The starting design was an 80-residue helical minibinder lying across a β-sheet of a histidine kinase from Selenomonadales, possibly a single domain of that protein. All structures and all gains, losses and ties described here were computed estimates rather than measurements.

Target sequence: MAVELRPPELDYLGLVAAMEKYIINFNNQNSLNVEFTPPLEKLNMSNNTAVSLYRILQESMTNIVMHANAHNVYIMIKKVDSSIYMQIQDDGQGMGENAVEIARGKNRLGLFGMQERAELLDGVLNIDSTPGNGTRITVILPIGSEEC

Starting binder sequence: MSFERLLEILKRAGVEDAEEIVRELREAEEGIEEGFRVYERYAERFKSPEAAVLALLIQHRRAGRVSKKVMDVVDRLVRQ

Here is the predicted structure of the unmutated complex.
Amino acid sequence: MAVELRPPELDYLGLVAAMEKYIINFNNQNSLNVEFTPPLEKLNMSNNTAVSLYRILQESMTNIVMHANAHNVYIMIKKVDSSIYMQIQDDGQGMGENAVEIARGKNRLGLFGMQERAELLDGVLNIDSTPGNGTRITVILPIGSEEC
Amino acid sequence: MSFERLLEILKRAGVEDAEEIVRELREAEEGIEEGFRVYERYAERFKSPEAAVLALLIQHRRAGRVSKKVMDVVDRLVRQ
């Protein structure tokens, strides 16, 4: 995707509050138990980093609803010095090797496209998924410069 | 970062199998030309040993060079 619109929630709320609002609405609609562990301190980061983290959350939650058959989702976000660490873990059925390869083979994959986006922001994203063991998405991004 | 320094970081964090994890990383890096270059890039980008170690572990896991046990180590390091 060449252009991503900035979610309006980030302008008014900041990343963490936007995540909380998204999670509450998701819980109300999907019969999932989503546990969010917010950061212990306020997060400062570039707009690009915040948008990327928010989009990773949205895509991850959509994939969980559509494919995981999960009951619980655990989300945490934390500052590690000059970086932001985020993890999203579900307890669903996971993805087999074929499903992961099919998703990687498509040119506009949400999660695997986000791996490339994380690298462009000088970070790294990993997806661990095995049948019966749910899916874990782990990302670390620098907080970035606050340039526009 | 030397593997000796990495072992110290893991032991301080209470990682019980720190020596096994370091051995796995050492073997993974011997099989690739850019192992130490990956760490040096993250050390420069993040300007923090803790963030650089997290990024290094996540990158080797993403590349399939180490087992998923490494992600349990990431979890422990983040939670301390």
């Amino acid at each position: 995707m060449a252009v991503e619109l900035r979610p309006p929630e980030l302008d008014y709320l900041g990343l963490v509050a936007a995540m909380e609002k998204y999670i509450i609405n998701f819980n109300n609609q999907n019969s999932l138990n989503v546990e969010f562990t917010p950061p212990l301190e306020k997060l400062n980061m570039s707009n690009n980093t915040a948008v990327s983290l928010y989009r990773i959350l949205q895509e991850s939650m959509t994939n969980i609803v559509m494919h995981a058959n999960a009951h619980n989702v655990y989300i945490m976000i934390k500052k590690v010095d000059s970086s932001i660490y985020m993890q999203i873990q579900d307890d669903g059925q996971g993805m087999g090797e074929n499903a992961v390869e099919i998703a990687r083979g498509k040119n506009r994959l949400g999660l695997f496209g986000m791996q490339e986006r994380a690298e462009l922001l000088d970070g790294v994203l990993n997806i661990d998924s095995t049948p019966g063991n749910g899916t874990r998405i782990t990302v670390i991004l620098p907080i970035g410069s606050e340039e526009c | 970062m030397s593997f000796e320094r990495l072992l110290e970081i893991l032991k301080r964090a209470g990682v019980e199998d720190a020596e096994e994890i370091v051995r796995e990383l050492r073997e993974a890096e011997e099989g690739i030309e850019e192992g130490f270059r990956v760490y040096e890039r993250y050390a420069e980008r993040f300007k923090s040993p803790e963030a650089a170690v997290l990024a290094l572990l996540i990158q080797h896991r993403r590349a399939g060079r180490v087992s998923k046990k490494v992600m349990d180590v990431v979890d422990r390091l983040v939670r301390q």

The binder's third helix met one side of the site, with Phe46 against the target's Ile140 and Pro142. Its fourth helix laid Leu54 and Ile58 on the sheet and offered Arg61 and Arg62 to acidic target residues. Its fifth helix ran over the target's Thr138, Gln87 and Tyr85. Every mutation below was made in the binder.

Once methionine was introduced in place of Arg61, the predicted interaction weakened sharply relative to the starting design. The arginine had rested on the target's Asn126 and formed a salt bridge with Asp128. The mutant could not be placed reliably, perhaps because methionine kept the length but lost the charge.

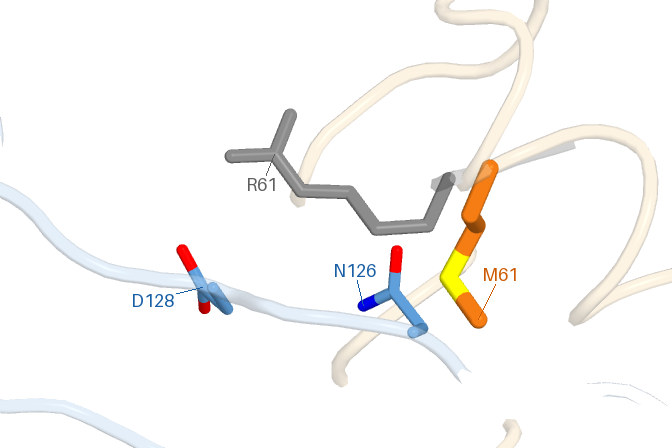
Methionine in place of Arg61 near the target's Asn126 and Asp128, with the old side chain gray, the new one orange and target residues blue. Here and below, any dashes link polar atoms that lie close in one sampled model; the text goes by what most predictions agree on, which may be fewer bonds.

The mutant with glutamine in place of Leu54 was judged a much poorer binder in the predictions. Leucine had covered the target's Val80 and Ile140. No dependable binding mode emerged, and burying a polar amide against these hydrocarbon side chains was probably costly.

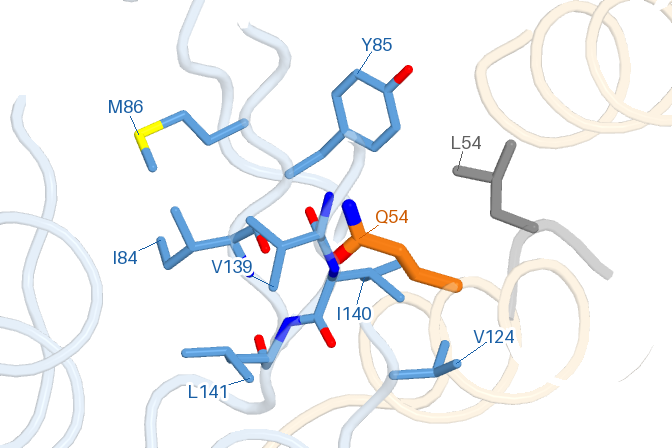
Glutamine in place of Leu54, overlaid on the earlier pose near the target's Val124 and Ile140.

With arginine in place of Ala55, predicted affinity fell steeply. Alanine had only grazed the target's Val124 and Ile140. The mutant's position was uncertain, and a long, charged side chain may have been hard to fit beside that nonpolar patch.

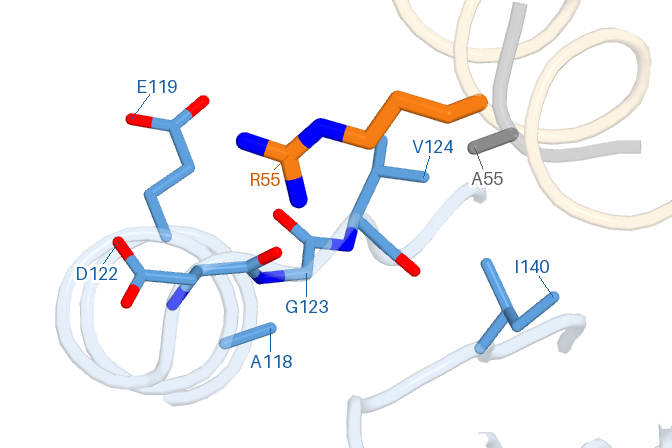
Arginine in place of Ala55, overlaid on the earlier pose near the target's Glu119, Val124 and Ile140.

Carrying alanine in place of Leu54 and glutamate in place of Gln59, the binder was expected to bind worse. Alanine lost the target's Val80 and scarcely reached Ile140, while glutamate still lay against Val124. Smaller rearrangements included the binder's Tyr42 gaining the target's Gly123 and its Ile58 leaving Thr138. Reduced hydrophobic coverage was a likely cause, though neither mutation was tested alone.

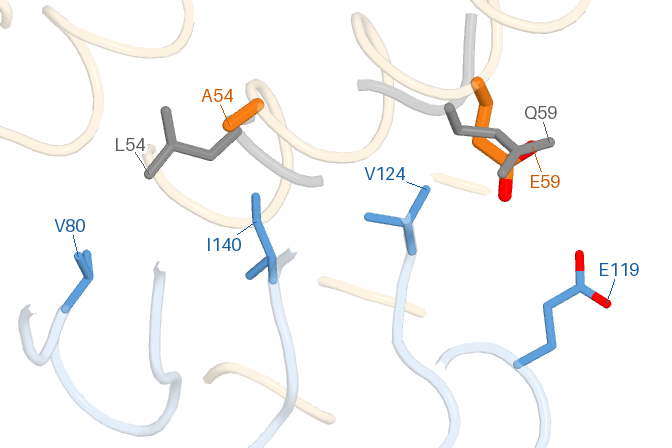
Alanine in place of Leu54 and glutamate in place of Gln59, with the target's Val80, Glu119, Val124 and Ile140.

Swapping in tyrosine in place of Arg61 left a far weaker predicted binder, with no trustworthy placement. Like methionine, tyrosine could not form the salt bridge to the target's Asp128. Both results suggested that bulk was no substitute for positive charge here.

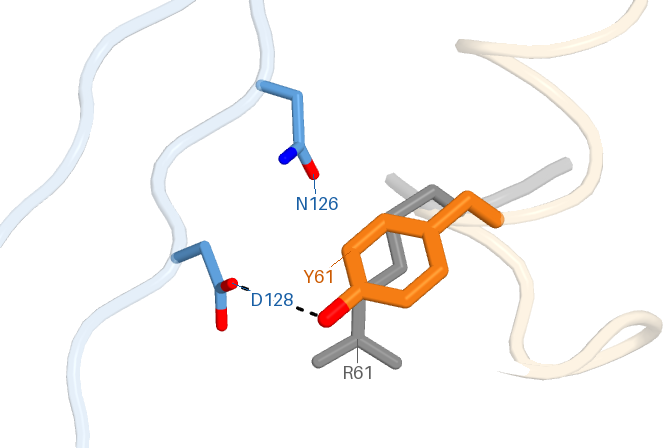
Tyrosine in place of Arg61, beside the target's Asn126 and Asp128.

When glutamine was put in place of Phe46, the modelled interaction weakened. Phenylalanine had lain against the target's Ser83, Ile140 and Pro142, with a backbone hydrogen bond to Ser82. Glutamine merely brushed Ser82 and Pro142. The binder's Arg41 and Tyr42 found new polar contacts with the target's Asp122 as Arg45 left it, but these apparently did not make up for the ring.

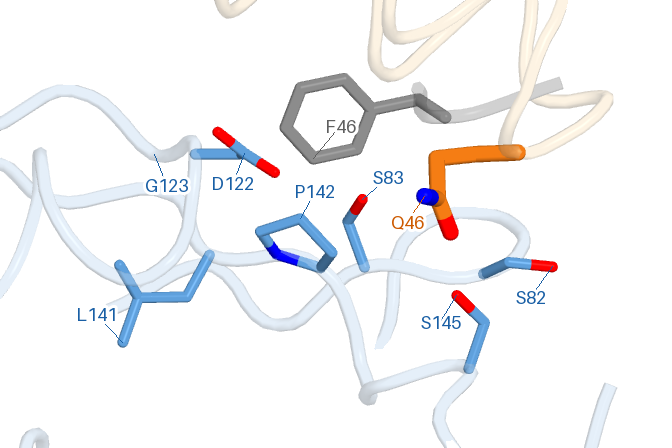
Glutamine in place of Phe46, with the target's Ser82, Ser83, Asp122 and Pro142.

For serine in place of Ile58 together with lysine in place of Asp75, the computed verdict was a severely impaired binder. Isoleucine had spanned the target's Val124, Thr138 and Ile140, and aspartate had bonded with its Gln87 and Arg136. No convincing complex was obtained. Either the lost hydrophobic bulk or a positive charge facing Arg136 could have been responsible.

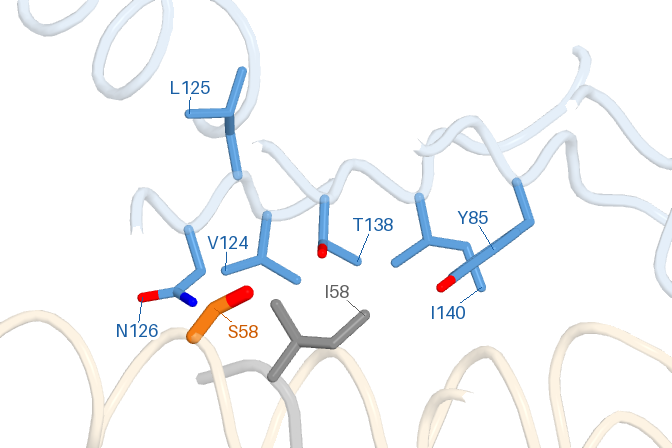
Serine in place of Ile58, overlaid on the earlier pose near the target's Val124, Thr138 and Ile140.

As a result of isoleucine in place of Val78, predicted affinity dropped greatly. Valine had nestled among the target's Met76, Lys78 and Tyr85, with a backbone hydrogen bond to Lys78. The mutant had no well-defined docking. A tight fit might have been the reason, but the contacts did not explain so large an effect from one added carbon.

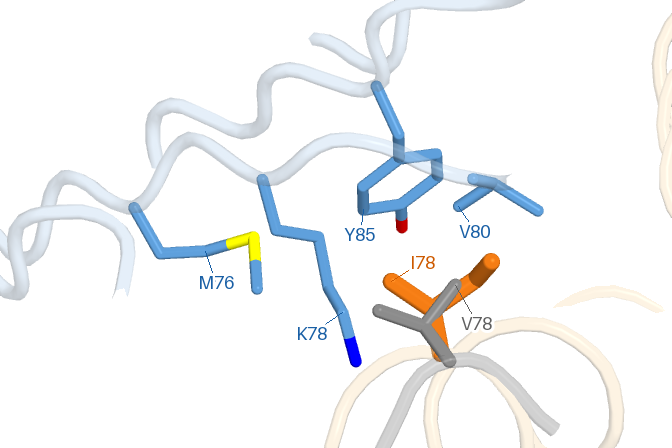
Isoleucine in place of Val78, among the target's Met76, Lys78, Val80 and Tyr85.

With glutamate in place of Ile32 and leucine in place of Phe36, the binder was expected to bind far better. Both positions lay in the third helix, and neither touched the target consistently before or after, so direct contacts did not explain the gain. The pair may have altered how the binder's own helices settled together. This mutant became the best design so far, and both mutations were carried forward.

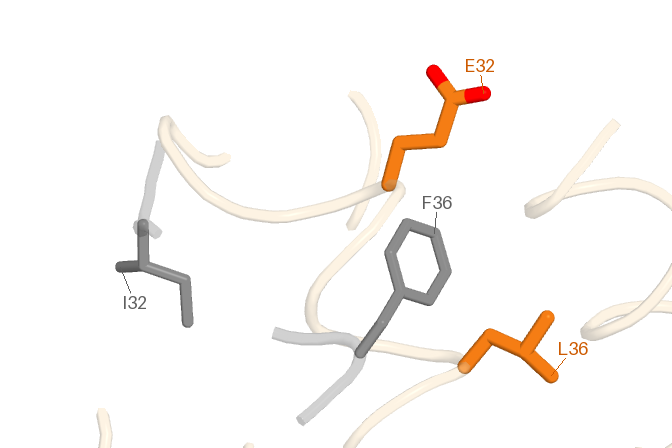
Glutamate in place of Ile32 and leucine in place of Phe36, with the earlier binder overlaid and no target residue close enough to draw.

Putting glycine in place of Glu50 and isoleucine in place of Lys68 gave a much weaker predicted binder than the best design so far. Glutamate had touched the target's Val80 but sat near the like-charged Asp81, to which glycine made a backbone hydrogen bond. Isoleucine lost the lysine's contact with the target's Asp128 and its hydrogen bond to Thr130. The binder's Asp72 also lost a salt bridge to Arg136. These losses, or glycine's tendency to loosen a helix, may have outweighed any relief of repulsion.

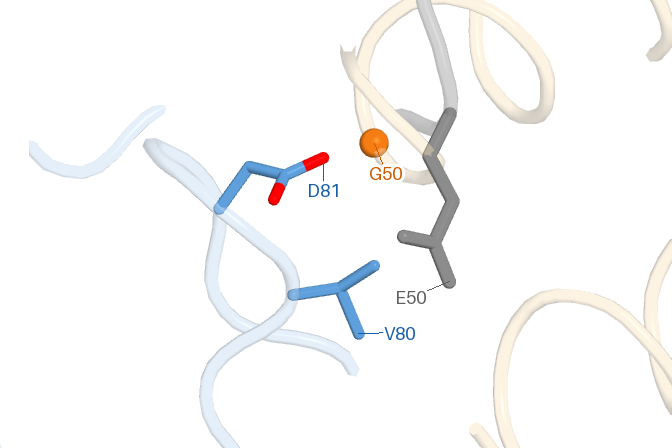
Glycine in place of Glu50, beside the target's Val80 and Asp81.

Once glutamate stood in place of Arg45 and glycine in place of Ala55, the computed interaction weakened greatly. The binder adopted a different pose, in which neither position kept a lasting contact. Arginine had lain against the target's Asp122, so charge reversal could have caused repulsion, although glycine could also have destabilized the fourth helix.

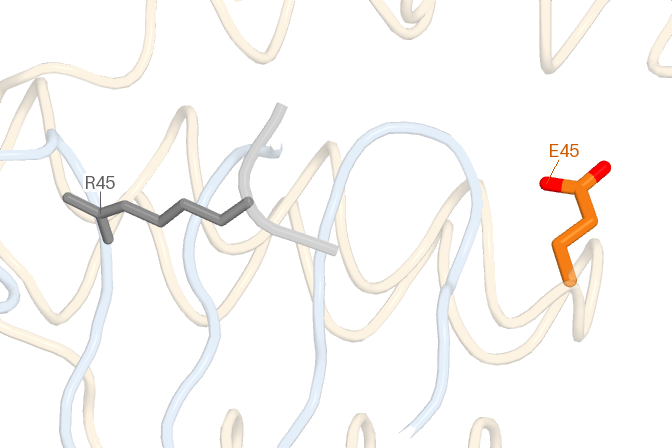
Glutamate in place of Arg45, with the earlier binder overlaid and no target residue close enough to draw.

The mutant with leucine in place of Lys68 and tyrosine in place of Met71 was rated a far poorer binder in the predictions. Its placement was unresolved. Leucine could not reproduce the lysine's hydrogen bond to the target's Thr130, and a rigid ring may have fitted poorly where methionine had rested on Thr138.

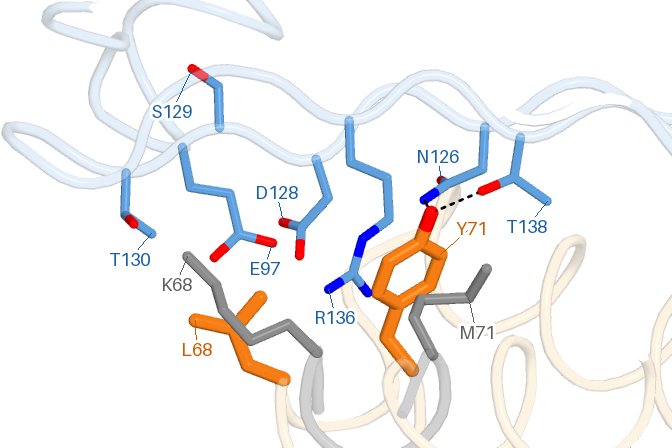
Leucine in place of Lys68 and tyrosine in place of Met71, with the target's Asp128, Thr130, Arg136 and Thr138.

With methionine in place of Phe46 and histidine in place of Asp75, expected affinity decreased sharply. The binder docked differently. Histidine retained a hydrogen bond to the target's Gln87 and leaned on Arg136, but methionine kept none of the ring's contacts around Ile140, Leu141 and Pro142. This fitted a need for phenylalanine, without isolating it.

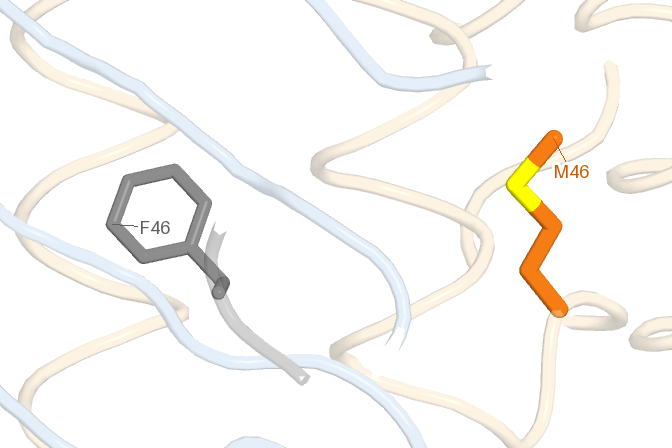
Methionine in place of Phe46, with the earlier binder overlaid and no target residue close enough to draw.

Given glutamine in place of Ala51, the binder was predicted to bind far worse. Alanine had lightly touched the target's Val80, Ser83 and Ile140. The mutant found no credible pose, suggesting that this space could not take a larger, polar side chain.

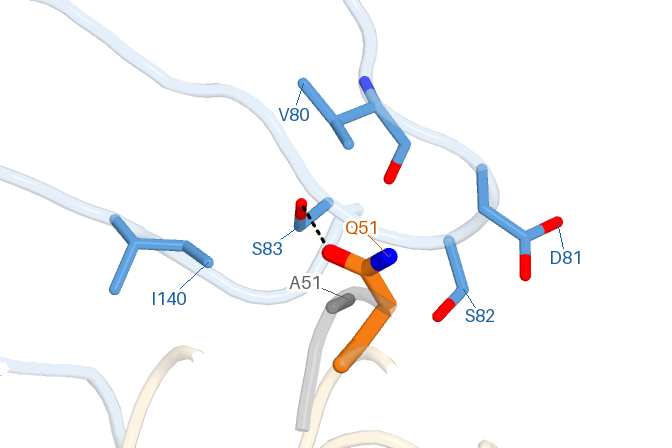
Glutamine in place of Ala51, near the target's Val80, Ser83 and Ile140.

Swapping in valine in place of Ala55 left predicted binding about the same, and the mutation was not kept. The pose changed, and valine lacked even the alanine's light contact with the target's Val124 and Ile140. A modest nonpolar residue thus seemed more tolerable than arginine, though the different pose left it unclear whether valine fitted the original interface.

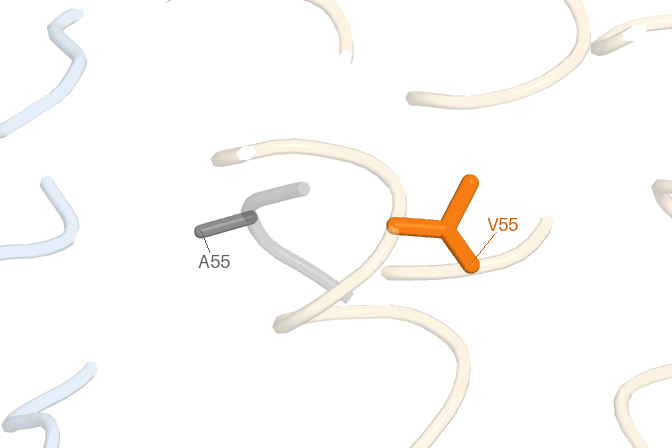
Valine in place of Ala55, with the earlier binder overlaid and no target residue close enough to draw.

When proline was introduced in place of Arg62, the modelled interaction became far weaker. Arginine had formed a salt bridge with the target's Glu119, touched Gln115 and Val124, and made a backbone hydrogen bond to Asn126. The mutant could not be positioned with confidence. Proline removed the charge and probably distorted the helix as well.

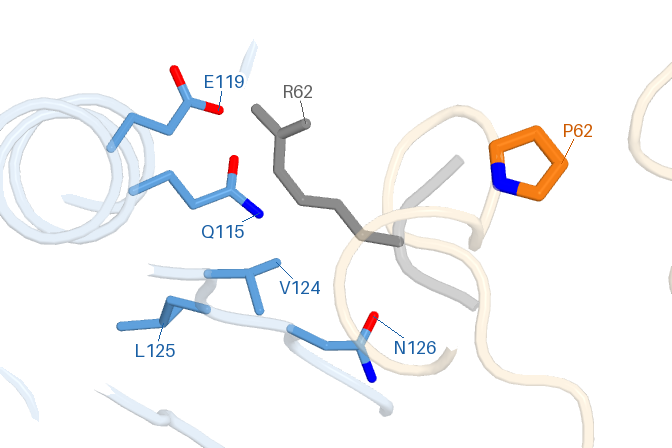
Proline in place of Arg62, overlaid on the earlier pose near the target's Gln115, Glu119 and Asn126.

The computed verdict on phenylalanine in place of Met71 was a greatly impaired binder. As in the tyrosine-bearing mutant, no reliable complex emerged, and here the ring was the only change. The surface over the target's Thr138 appeared to suit a slim, flexible side chain better than an aromatic one.

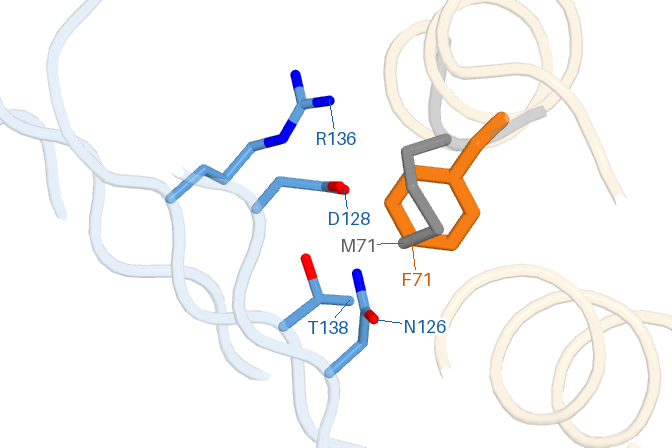
Phenylalanine in place of Met71, with the target's Asn126, Asp128, Arg136 and Thr138.

As a result of alanine in place of Leu56, predicted affinity increased. Neither residue made sustained contact with the target, so the cause was not evident at the interface. Alanine favors helices and may have helped the fourth helix settle within the binder. This mutant became the best design so far, and the mutation was retained.

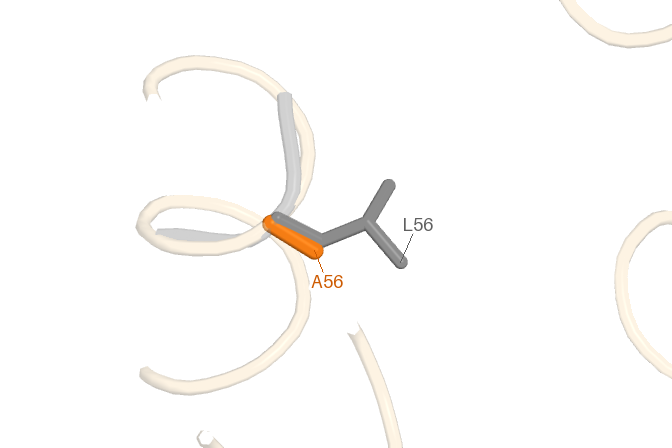
Alanine in place of Leu56, with no target residue close enough to draw.

With glutamate in place of Tyr42 and alanine in place of Phe46, the binder was expected to bind much worse. Tyrosine had covered the target's Gly123 and Val124, and phenylalanine the patch around Pro142. Neither replacement held a contact. The pose shifted, with the binder's Arg45 losing its salt bridge to the target's Asp122 and Ser48 its hydrogen bond to Asp81. New contacts from the binder's Met71 and Val78 apparently could not offset the release of this side of the interface.

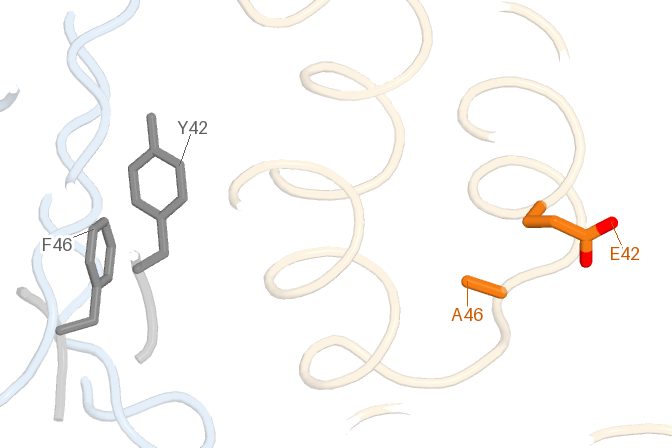
Glutamate in place of Tyr42 and alanine in place of Phe46, with the earlier binder overlaid and no target residue close enough to draw.

The best design overall carried glutamate in place of Ile32, leucine in place of Phe36 and alanine in place of Leu56. It was predicted to bind far better than the starting design, with a confidently modelled interface.

Final binder sequence: MSFERLLEILKRAGVEDAEEIVRELREAEEGEEEGLRVYERYAERFKSPEAAVLAALIQHRRAGRVSKKVMDVVDRLVRQ

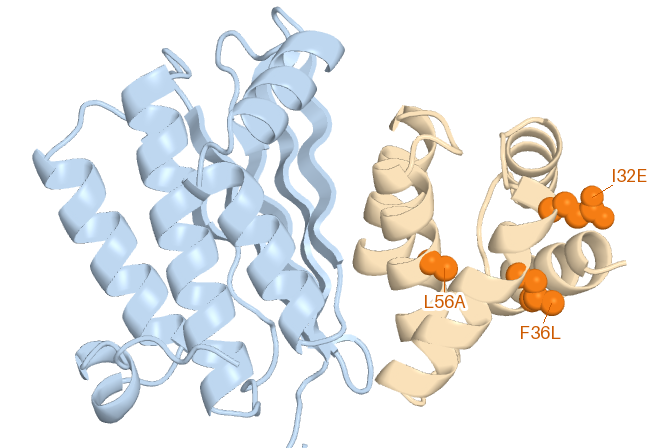
The final complex, with the target pale blue, the binder pale orange and side chains that differ from the start as orange spheres.

The predictions favored a hydrophobic center over the target's Val80, Val124, Ile140 and Pro142, supplied by the binder's Phe46, Leu54 and Ile58 and flanked by Tyr42. Nearby, they favored small residues at binder positions 51 and 55, flexible methionine at 71 and valine at 78. Around the rim, the preferred design paired the binder's Arg45, Arg61 and Arg62 with the target's Asp122, Asp128 and Glu119, respectively. Its Lys68, Asp72 and Asp75 met the target's Thr130, Arg136 and Gln87. Support was firmest at positions 46, 51, 54, 55, 61, 62, 71 and 78, which were each mutated alone.

The predictions disfavored polar or truncated side chains in the center, added bulk at close contacts, loss of the rim charges and proline in the fourth helix. Both gains came from positions without steady target contact, so the results favored preserving the binding face and varying the residues that support it.